# Mutating a nanobody against a DUF1877 family protein

The target is a DUF1877 family protein from Bacillales.

Target sequence: MGHDISSYNEMGQEIGYIRFTKGDMLAPLFYDLFDANEYYAGVSGTGEVATLPLIQIKKALAAYSKLQAKDFGNKGNQEFLLWQREEMAKFINSCLQTARKEGAVNVFFG

Starting nanobody, numbered sequentially along the chain: QVQLQESGGGLVQAGGSLRLSCAASGRIDDFDAMGWYRQAPGKERELVATILVLGDTFYADSVRGRFTIARDNAKNTVYLQMNSLNPEDTAVYYCNAVYYDARYDTLYDYWGQGTQVTVSS

Co-folded model of the target and the binder:
């Protein structure tokens, strides 16, 4: 169990992926960035696909850009936390590249 | 309204270094993210590096460890230090800036005109 979140272009090709394990406190933060709390089901996503337009992806980047170290927590392995922060940024930037071309991306919240 | 101007491109031998600069006109301090993209002939434009308003940086896997992005807010300029260049780094490099203006719920996506980097073997 956990959150398996995938993004897709208009041809249905996967362009990004991020995973949060069960109980990972960064998962709620990730859903907040995308204004996607309706797809949050606790130990996983709802299993639904959202179509996120370019404006929403840019808003997610803007929100992410203002996060400070304290927003990611100070508990646990700091190397893992830095890695997961980078994974979130990679997901957002991949979505942004695709949405600039196609207007939107499809995101599965698993 | 904002213009981005790249400079510092050129021809360099493999293993060499270049430093790209992106200067902005106007209010650069408000950008949420600035970064560098590149496009080789016949390929799609791809992300190289980004730097966020609070200083976090991100790099494409192909350049991690070789390239460093840095921001000088006083000069409204972002730099890309490119070390250990190889022929696969040959591309036009574009500066990008993204700004979300919450006052008007408006998103701005600015691009420079590009600077050529050519790495010979």

All structures and mutation effects here are computed predictions, not experimental measurements.

## Design 1: D32N+F58K+L107A

With D32N+F58K+L107A in place, the binder is predicted to fall far behind the baseline, here the starting nanobody. Its Asp32 (CDR1) forms a salt bridge with target Lys66, Phe58 (CDR2) rests on target Tyr64 and Ala89, and Leu107 (CDR3) lies against target Ile55 and Lys58. The mutations remove a negative charge, add a positive one and strip hydrophobic surface. No reliable pose emerges, and the blame can't be divided.

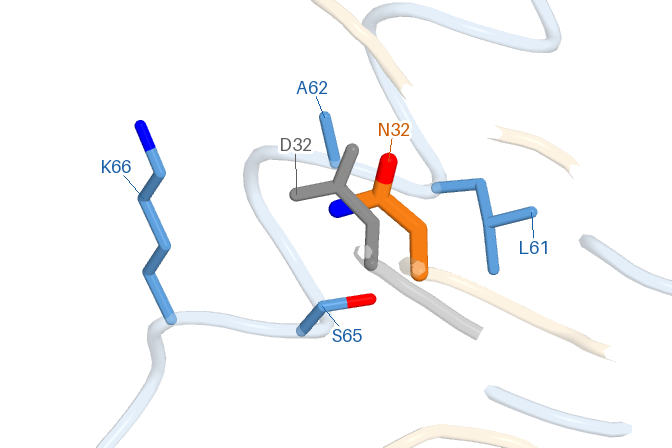
D32N near target Leu61, Ala62, Ser65 and Lys66, with the old side chain gray, the new one orange and target residues blue. Each close-up shows one of several predicted models, with close polar atoms joined by dashes; the text counts only contacts that most of the models share.

## Design 2: D109L

Think of D109L as a major downgrade to predicted binding. The binder's Asp109, in CDR3, pairs with target Lys58 and Arg100. Leucine is similar in size but can't balance those charges, which probably explains why the complex has no dependable pose.

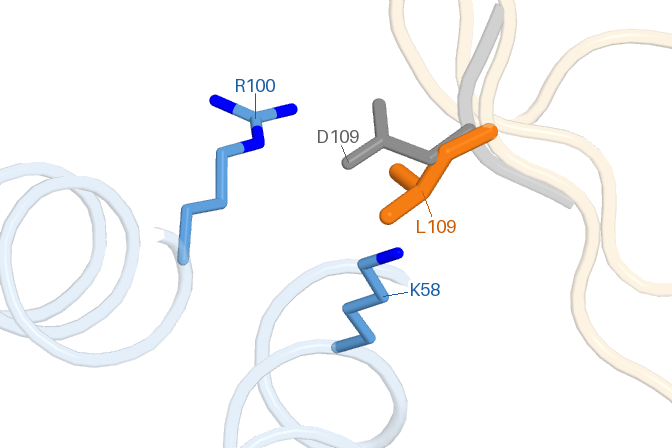
D109L laid onto the earlier pose, beside target Lys58 and Arg100.

## Design 3: D32N+F58K+L107K

Relative to the baseline, D32N+F58K+L107K makes the modelled interaction much weaker, with no convincing pose. This resembles design 1, except that binder position 107 now brings a lysine toward target Lys58. Charge repulsion is plausible, but the shared mutations could account for both results.

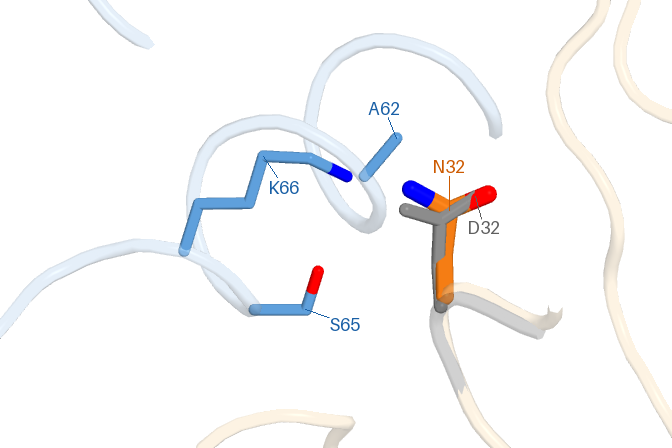
D32N laid onto the earlier pose, near target Ala62, Ser65 and Lys66.

## Design 4: F58L

For F58L, predicted affinity is essentially unaltered. Where the binder's phenylalanine touches target Tyr64 and Ala89, leucine sits against Ala89, Lys90 and Asn93. An aliphatic side chain apparently serves about as well as the ring. The baseline keeps Phe58.

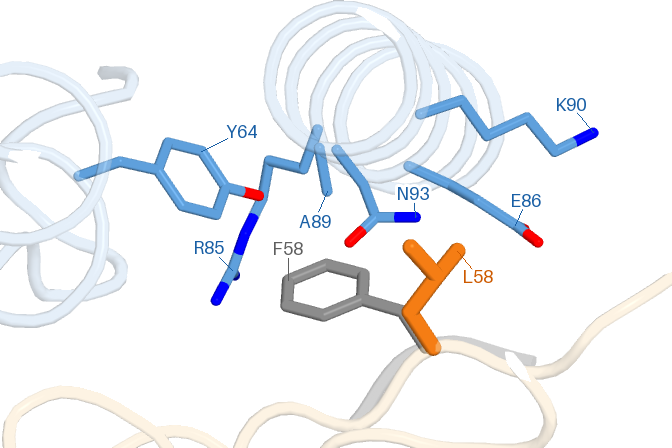
F58L among target Tyr64, Arg85, Glu86, Ala89, Lys90 and Asn93.

## Design 5: D32G+V98L+Y99D

With D32G+V98L+Y99D, the binder is predicted to outbind the baseline. Its Gly32 gives up the salt bridge to target Lys66 but hydrogen-bonds to Ser65 through the backbone. In CDR3, the longer Leu98 keeps valine's contact with target Leu61 and also reaches Lys58. Neither tyrosine nor aspartate at binder position 99 holds a steady contact.

The framework shifts too: binder Tyr37 and Leu47 engage target Gln97, while binder Arg45 lets go of it. This result alone can't apportion credit, and all three mutations enter the baseline.

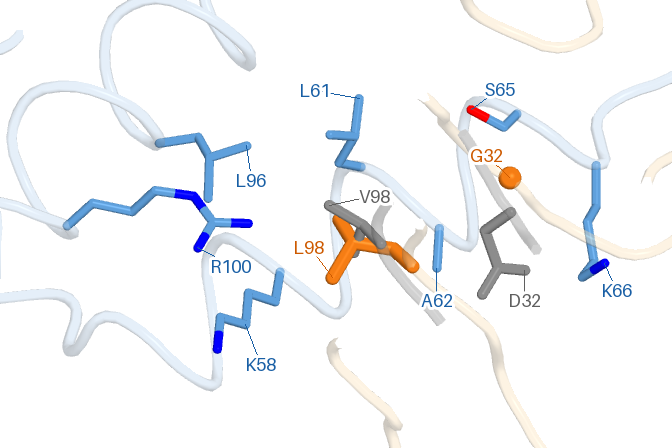
V98L and D32G with target Lys58, Leu61, Ala62, Ser65, Lys66, Leu96 and Arg100.

## Design 6: Y100L

Consider Y100L a neutral mutation for predicted binding. In this baseline, the binder's CDR3 Tyr100 only grazes target Ala62 and Lys66. Leucine settles against Ala62, and binder Leu107 gains a backbone hydrogen bond to target Lys58, but Gly32 loses its bond to target Ser65. These changes may cancel out. Tyr100 stays.

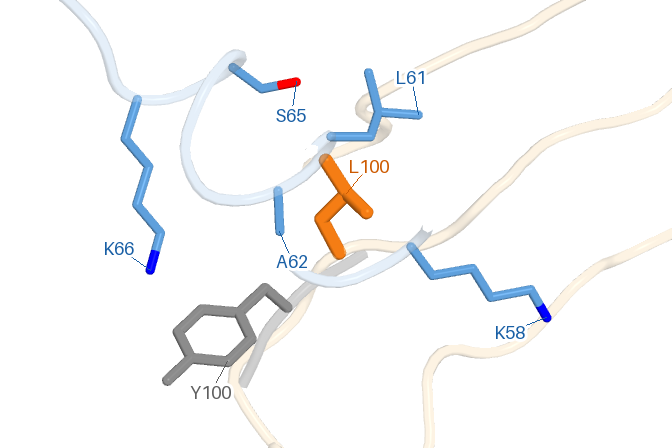
Y100L near target Lys58, Leu61, Ala62, Ser65 and Lys66.

## Design 7: D109L

Against the updated baseline, D109L makes the computed interaction far weaker, again without a reliable pose. Binder Asp109 still pairs with target Lys58 and Arg100 in this background, and the mutations from design 5 don't appear to compensate for losing it.

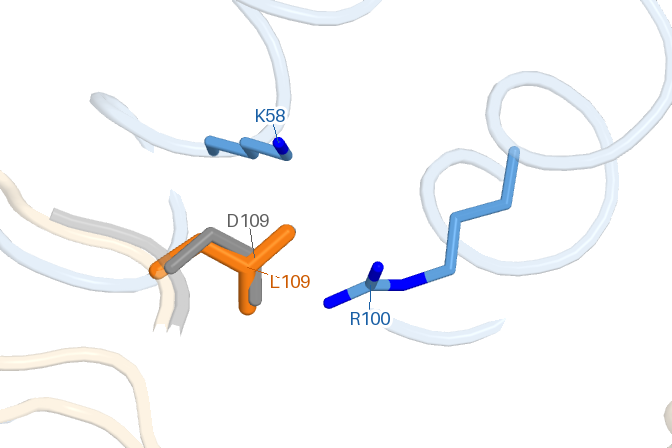
D109L superimposed on the earlier pose, with target Lys58 and Arg100.

## Design 8: L98V

Predicted affinity with L98V is compromised. Back at valine, binder position 98 touches target Leu61 but no longer Lys58. Binder Tyr37 also loses its hydrogen bonds to target Gln97 and Arg100, although Glu44 gains a salt bridge to target Lys101. This reversion isolates Leu98 as a contributor to design 5, probably through its longer reach, and leucine stays.

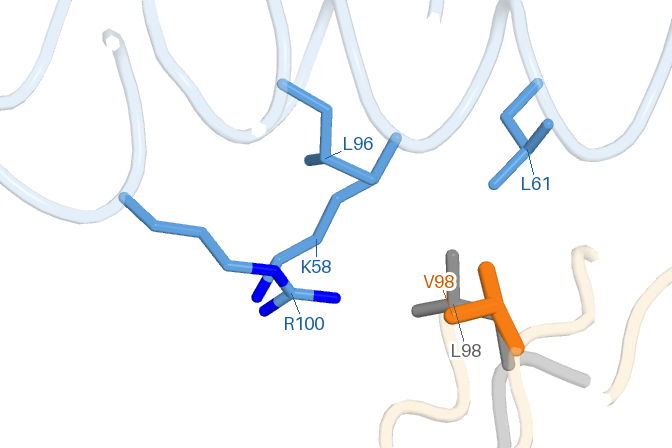
L98V beside target Lys58, Leu61, Leu96 and Arg100.

## Design 9: L107F

Carrying L107F, the binder is expected to roughly match the baseline. The ring keeps leucine's contacts with target Ile55 and Lys58 and extends to Lys59. Meanwhile, binder Gly32 loses its hydrogen bond to target Ser65, and Tyr37 packs less against target Gln97 and Arg100. The extra bulk seems to fit without paying off, so Leu107 remains.

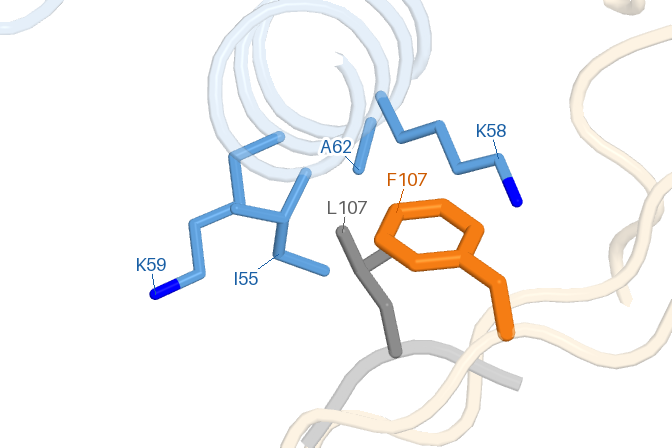
L107F with target Ile55, Lys58, Lys59 and Ala62.

## Design 10: V53L+N96R+L107F

V53L+N96R+L107F amounts to a steep downgrade in predicted binding, and no trustworthy pose results. The binder's Val53 (CDR2) touches target Ser65, and its Asn96 (CDR3) hydrogen-bonds to target Arg100. Since L107F is tolerated alone, suspicion falls on the other two. N96R would set arginine against arginine, making it the likelier cause, but it isn't tested separately.

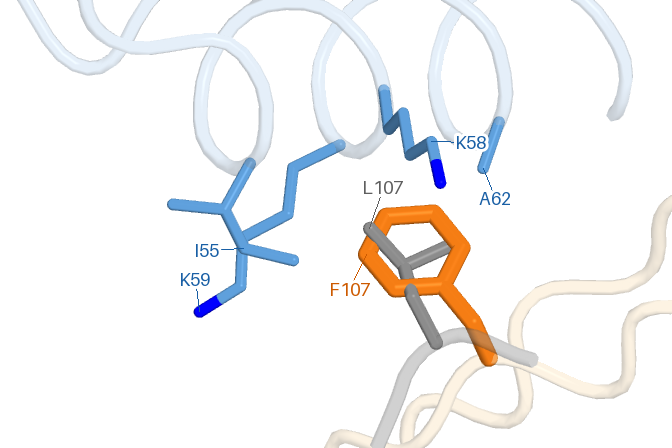
L107F alongside target Ile55, Lys58, Lys59 and Ala62.

## Design 11: D109R

Compared with the baseline, D109R leaves the modelled interaction much weaker and the pose unresolved. The binder now offers a positive charge where aspartate paired with target Lys58 and Arg100. Repulsion may contribute, but uncharged leucine also fares badly, so losing the acid may be enough.

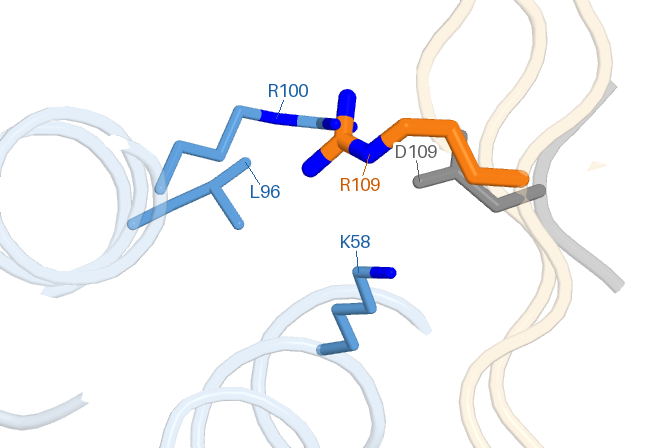
D109R laid onto the earlier pose, near target Lys58, Leu96 and Arg100.

## Design 12: V53N

Affinity for V53N is predicted to be about unchanged. The binder's valine leans on target Ser65, whereas asparagine hardly reaches it, and binder Tyr37 slips away from target Gln97. Neither contact seems to matter much here. Val53 is retained.

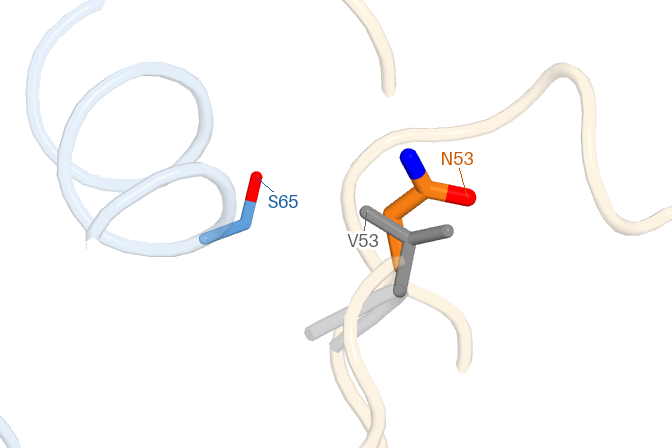
V53N beside target Ser65, with the old binder laid onto the new pose.

## Design 13: D30Y

With D30Y in place, the binder is predicted to beat the baseline. Its Asp30, in CDR1, only brushes target Lys66, while tyrosine packs against the helix at Ser65. A broad ring plausibly does more here than an acid with no salt bridge. Although binder Tyr37 loses some packing on target Gln97, D30Y joins the baseline.

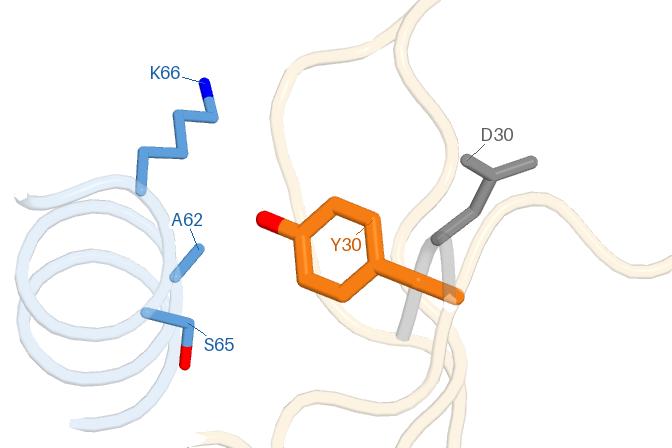
D30Y near target Ala62, Ser65 and Lys66.

## Design 14: D109S

Think of D109S as a severe setback for predicted binding, with no credible pose. Serine is small and polar, but it can't replace the binder's salt bridges to target Lys58 and Arg100. With hydrophobic, basic and polar replacements all doing badly, the missing negative charge is the simplest explanation.

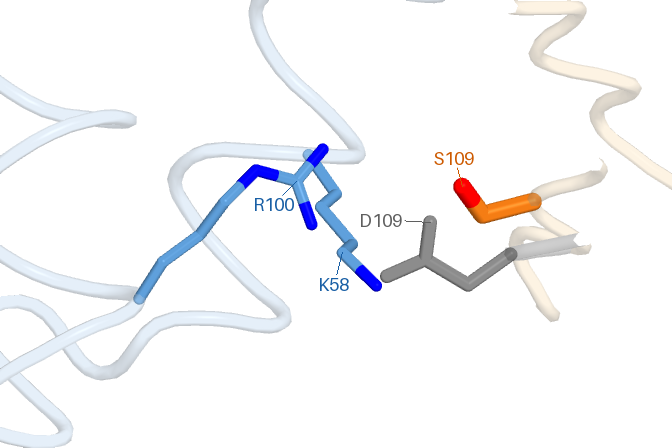
D109S with target Lys58 and Arg100.

## Design 15: F58L+D105Q+T106D

Relative to the baseline, F58L+D105Q+T106D sharply weakens the predicted interaction and leaves no dependable pose. Binder Phe58 here rests on target Ala89, Lys90 and Asn93. In CDR3, Asp105 pairs with target Lys66, and Thr106 skims target Ile55 and Lys59. F58L was neutral in an earlier background, so moving the acid from position 105 to 106 looks more suspect, though neither half of that move is isolated.

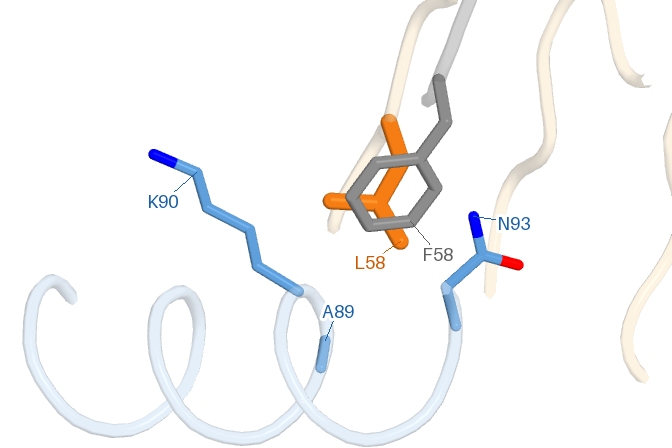
F58L beside target Ala89, Lys90 and Asn93.

## Design 16: G32S+N96D+L98Y

For G32S+N96D+L98Y, predicted affinity is reduced. Binder Ser32 packs against target Leu61 and hydrogen-bonds to Ser65, both of which glycine only grazes in this baseline. Binder Asp96 turns a hydrogen bond with target Arg100 into a salt bridge. Binder Tyr98 presses on target Lys58, Leu61, Leu96 and Arg100, where leucine sits loosely, and hydrogen-bonds to Arg100.

Each change looks attractive, so the contacts don't explain the loss. The baseline stands.

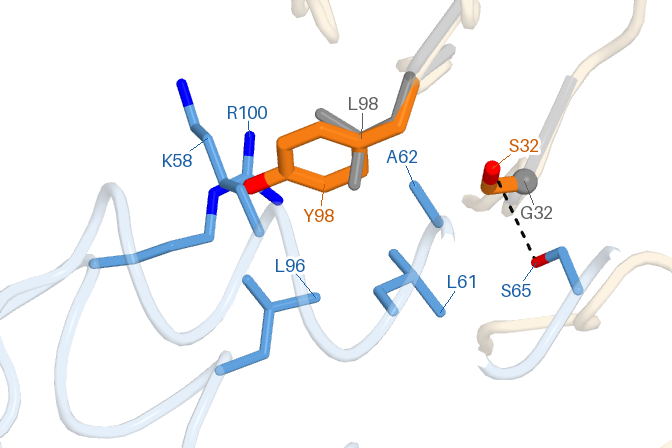
L98Y and G32S with target Lys58, Leu61, Ala62, Ser65, Leu96 and Arg100.

## Design 17: D56V

With D56V, the binder is expected to underperform the baseline. Its Asp56, in CDR2, hydrogen-bonds to target Tyr64, forms a salt bridge with Arg85 and touches Ala89. Valine keeps only the Ala89 contact, suggesting that the polar interactions are what count. Asp56 stays.

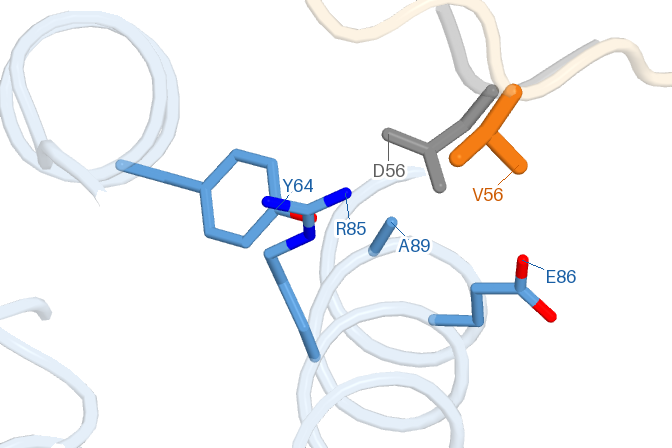
D56V among target Tyr64, Arg85, Glu86 and Ala89.

## Design 18: L52V

Count L52V as an upgrade to predicted binding. The binder's CDR2 leucine touches target Leu61, Tyr64 and Ala89, while the shorter valine sits against Tyr64 and Ser65. Binder Val53 leaves Ser65, but Leu98 gains packing on target Ala62 and Asp109 on target Lys58. A smaller side chain may let CDR3 seat more closely. L52V is carried forward.

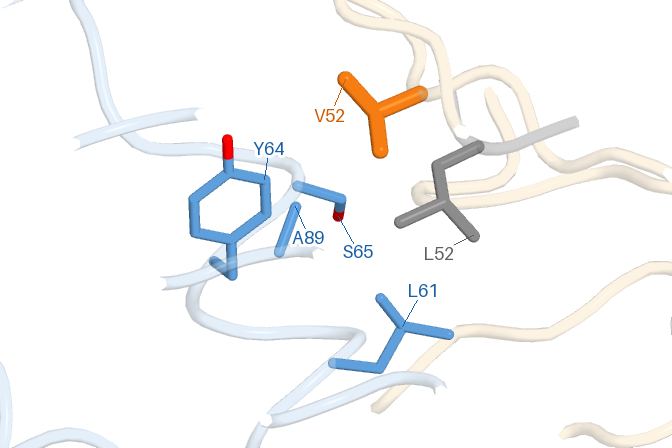
L52V with target Leu61, Tyr64, Ser65 and Ala89.

## Design 19: Y100L

Against this baseline, Y100L makes the modelled interaction far weaker. Binder Tyr100 now packs on target Lys59 and makes a backbone hydrogen bond to Lys66, and leucine keeps only that bond. Binder Leu54 also loses target Lys66 and Gln68, while Leu98 shifts from target Ala62 to Leu61.

The same mutation is neutral in design 6, where tyrosine has little contact to lose. The ring seems to matter once it is seated, and it is kept.

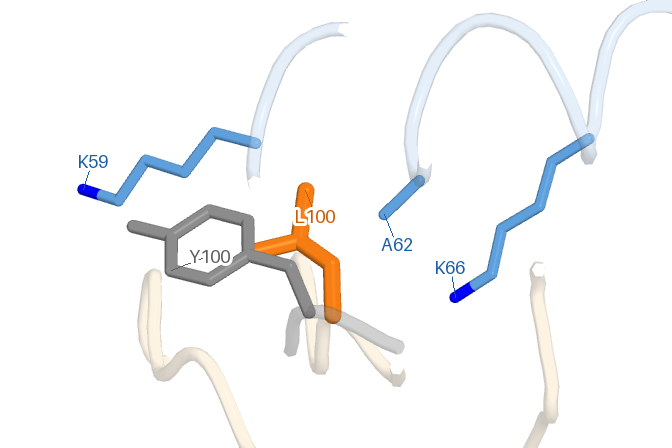
Y100L near target Lys59, Ala62 and Lys66.

## What this target wants from a binder

The best binder is design 18, carrying D30Y+D32G+L52V+V98L+Y99D. It is predicted to bind far better than the starting nanobody, with moderate confidence in the modelled interface.

Final sequence: QVQLQESGGGLVQAGGSLRLSCAASGRIDYFGAMGWYRQAPGKERELVATIVVLGDTFYADSVRGRFTIARDNAKNTVYLQMNSLNPEDTAVYYCNALDYDARYDTLYDYWGQGTQVTVSS

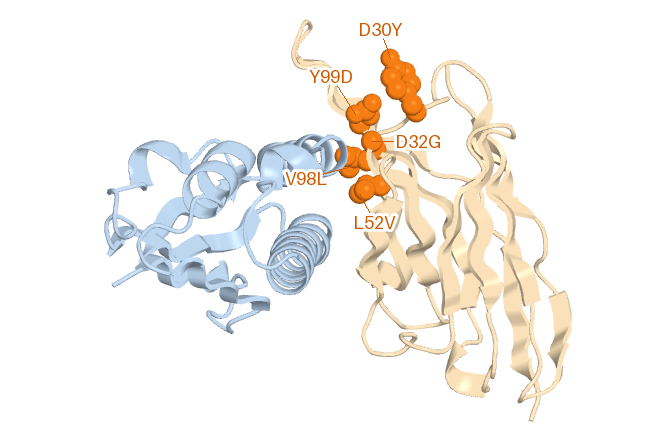
The final complex, with the target pale blue, the binder pale orange and side chains that differ from the start as orange spheres.

The predictions favor acids facing this helical surface's lysines and arginines. The clearest case is binder Asp109 against target Lys58 and Arg100, followed by Asp56 against target Arg85 and Tyr64. In the final model, binder Asp105, Asp99 and Glu44 also pair with target Lys59, Lys66 and Lys101 respectively, though none is tested alone. Binder Tyr37, Asn96 and Trp111 complete the contacts around target Arg100.

For packing, the models prefer particular sizes: valine over leucine at binder position 52, leucine over valine at 98, and tyrosine at 100 once it lies against target Lys59. Tyrosine is also favored at binder position 30, although it has no steady contact in the final model. Gly32 offers its backbone to target Ser65, but its own contribution is unproven. Binder positions 53, 58 and 107 look more forgiving, accepting asparagine, leucine and phenylalanine respectively.

The predictions argue against removing the acids at binder positions 109 and 56 and, more tentatively, against adding positive charge to the binding face. They also caution against assuming that extra contacts will help, or that a neutral mutation stays neutral after the baseline changes.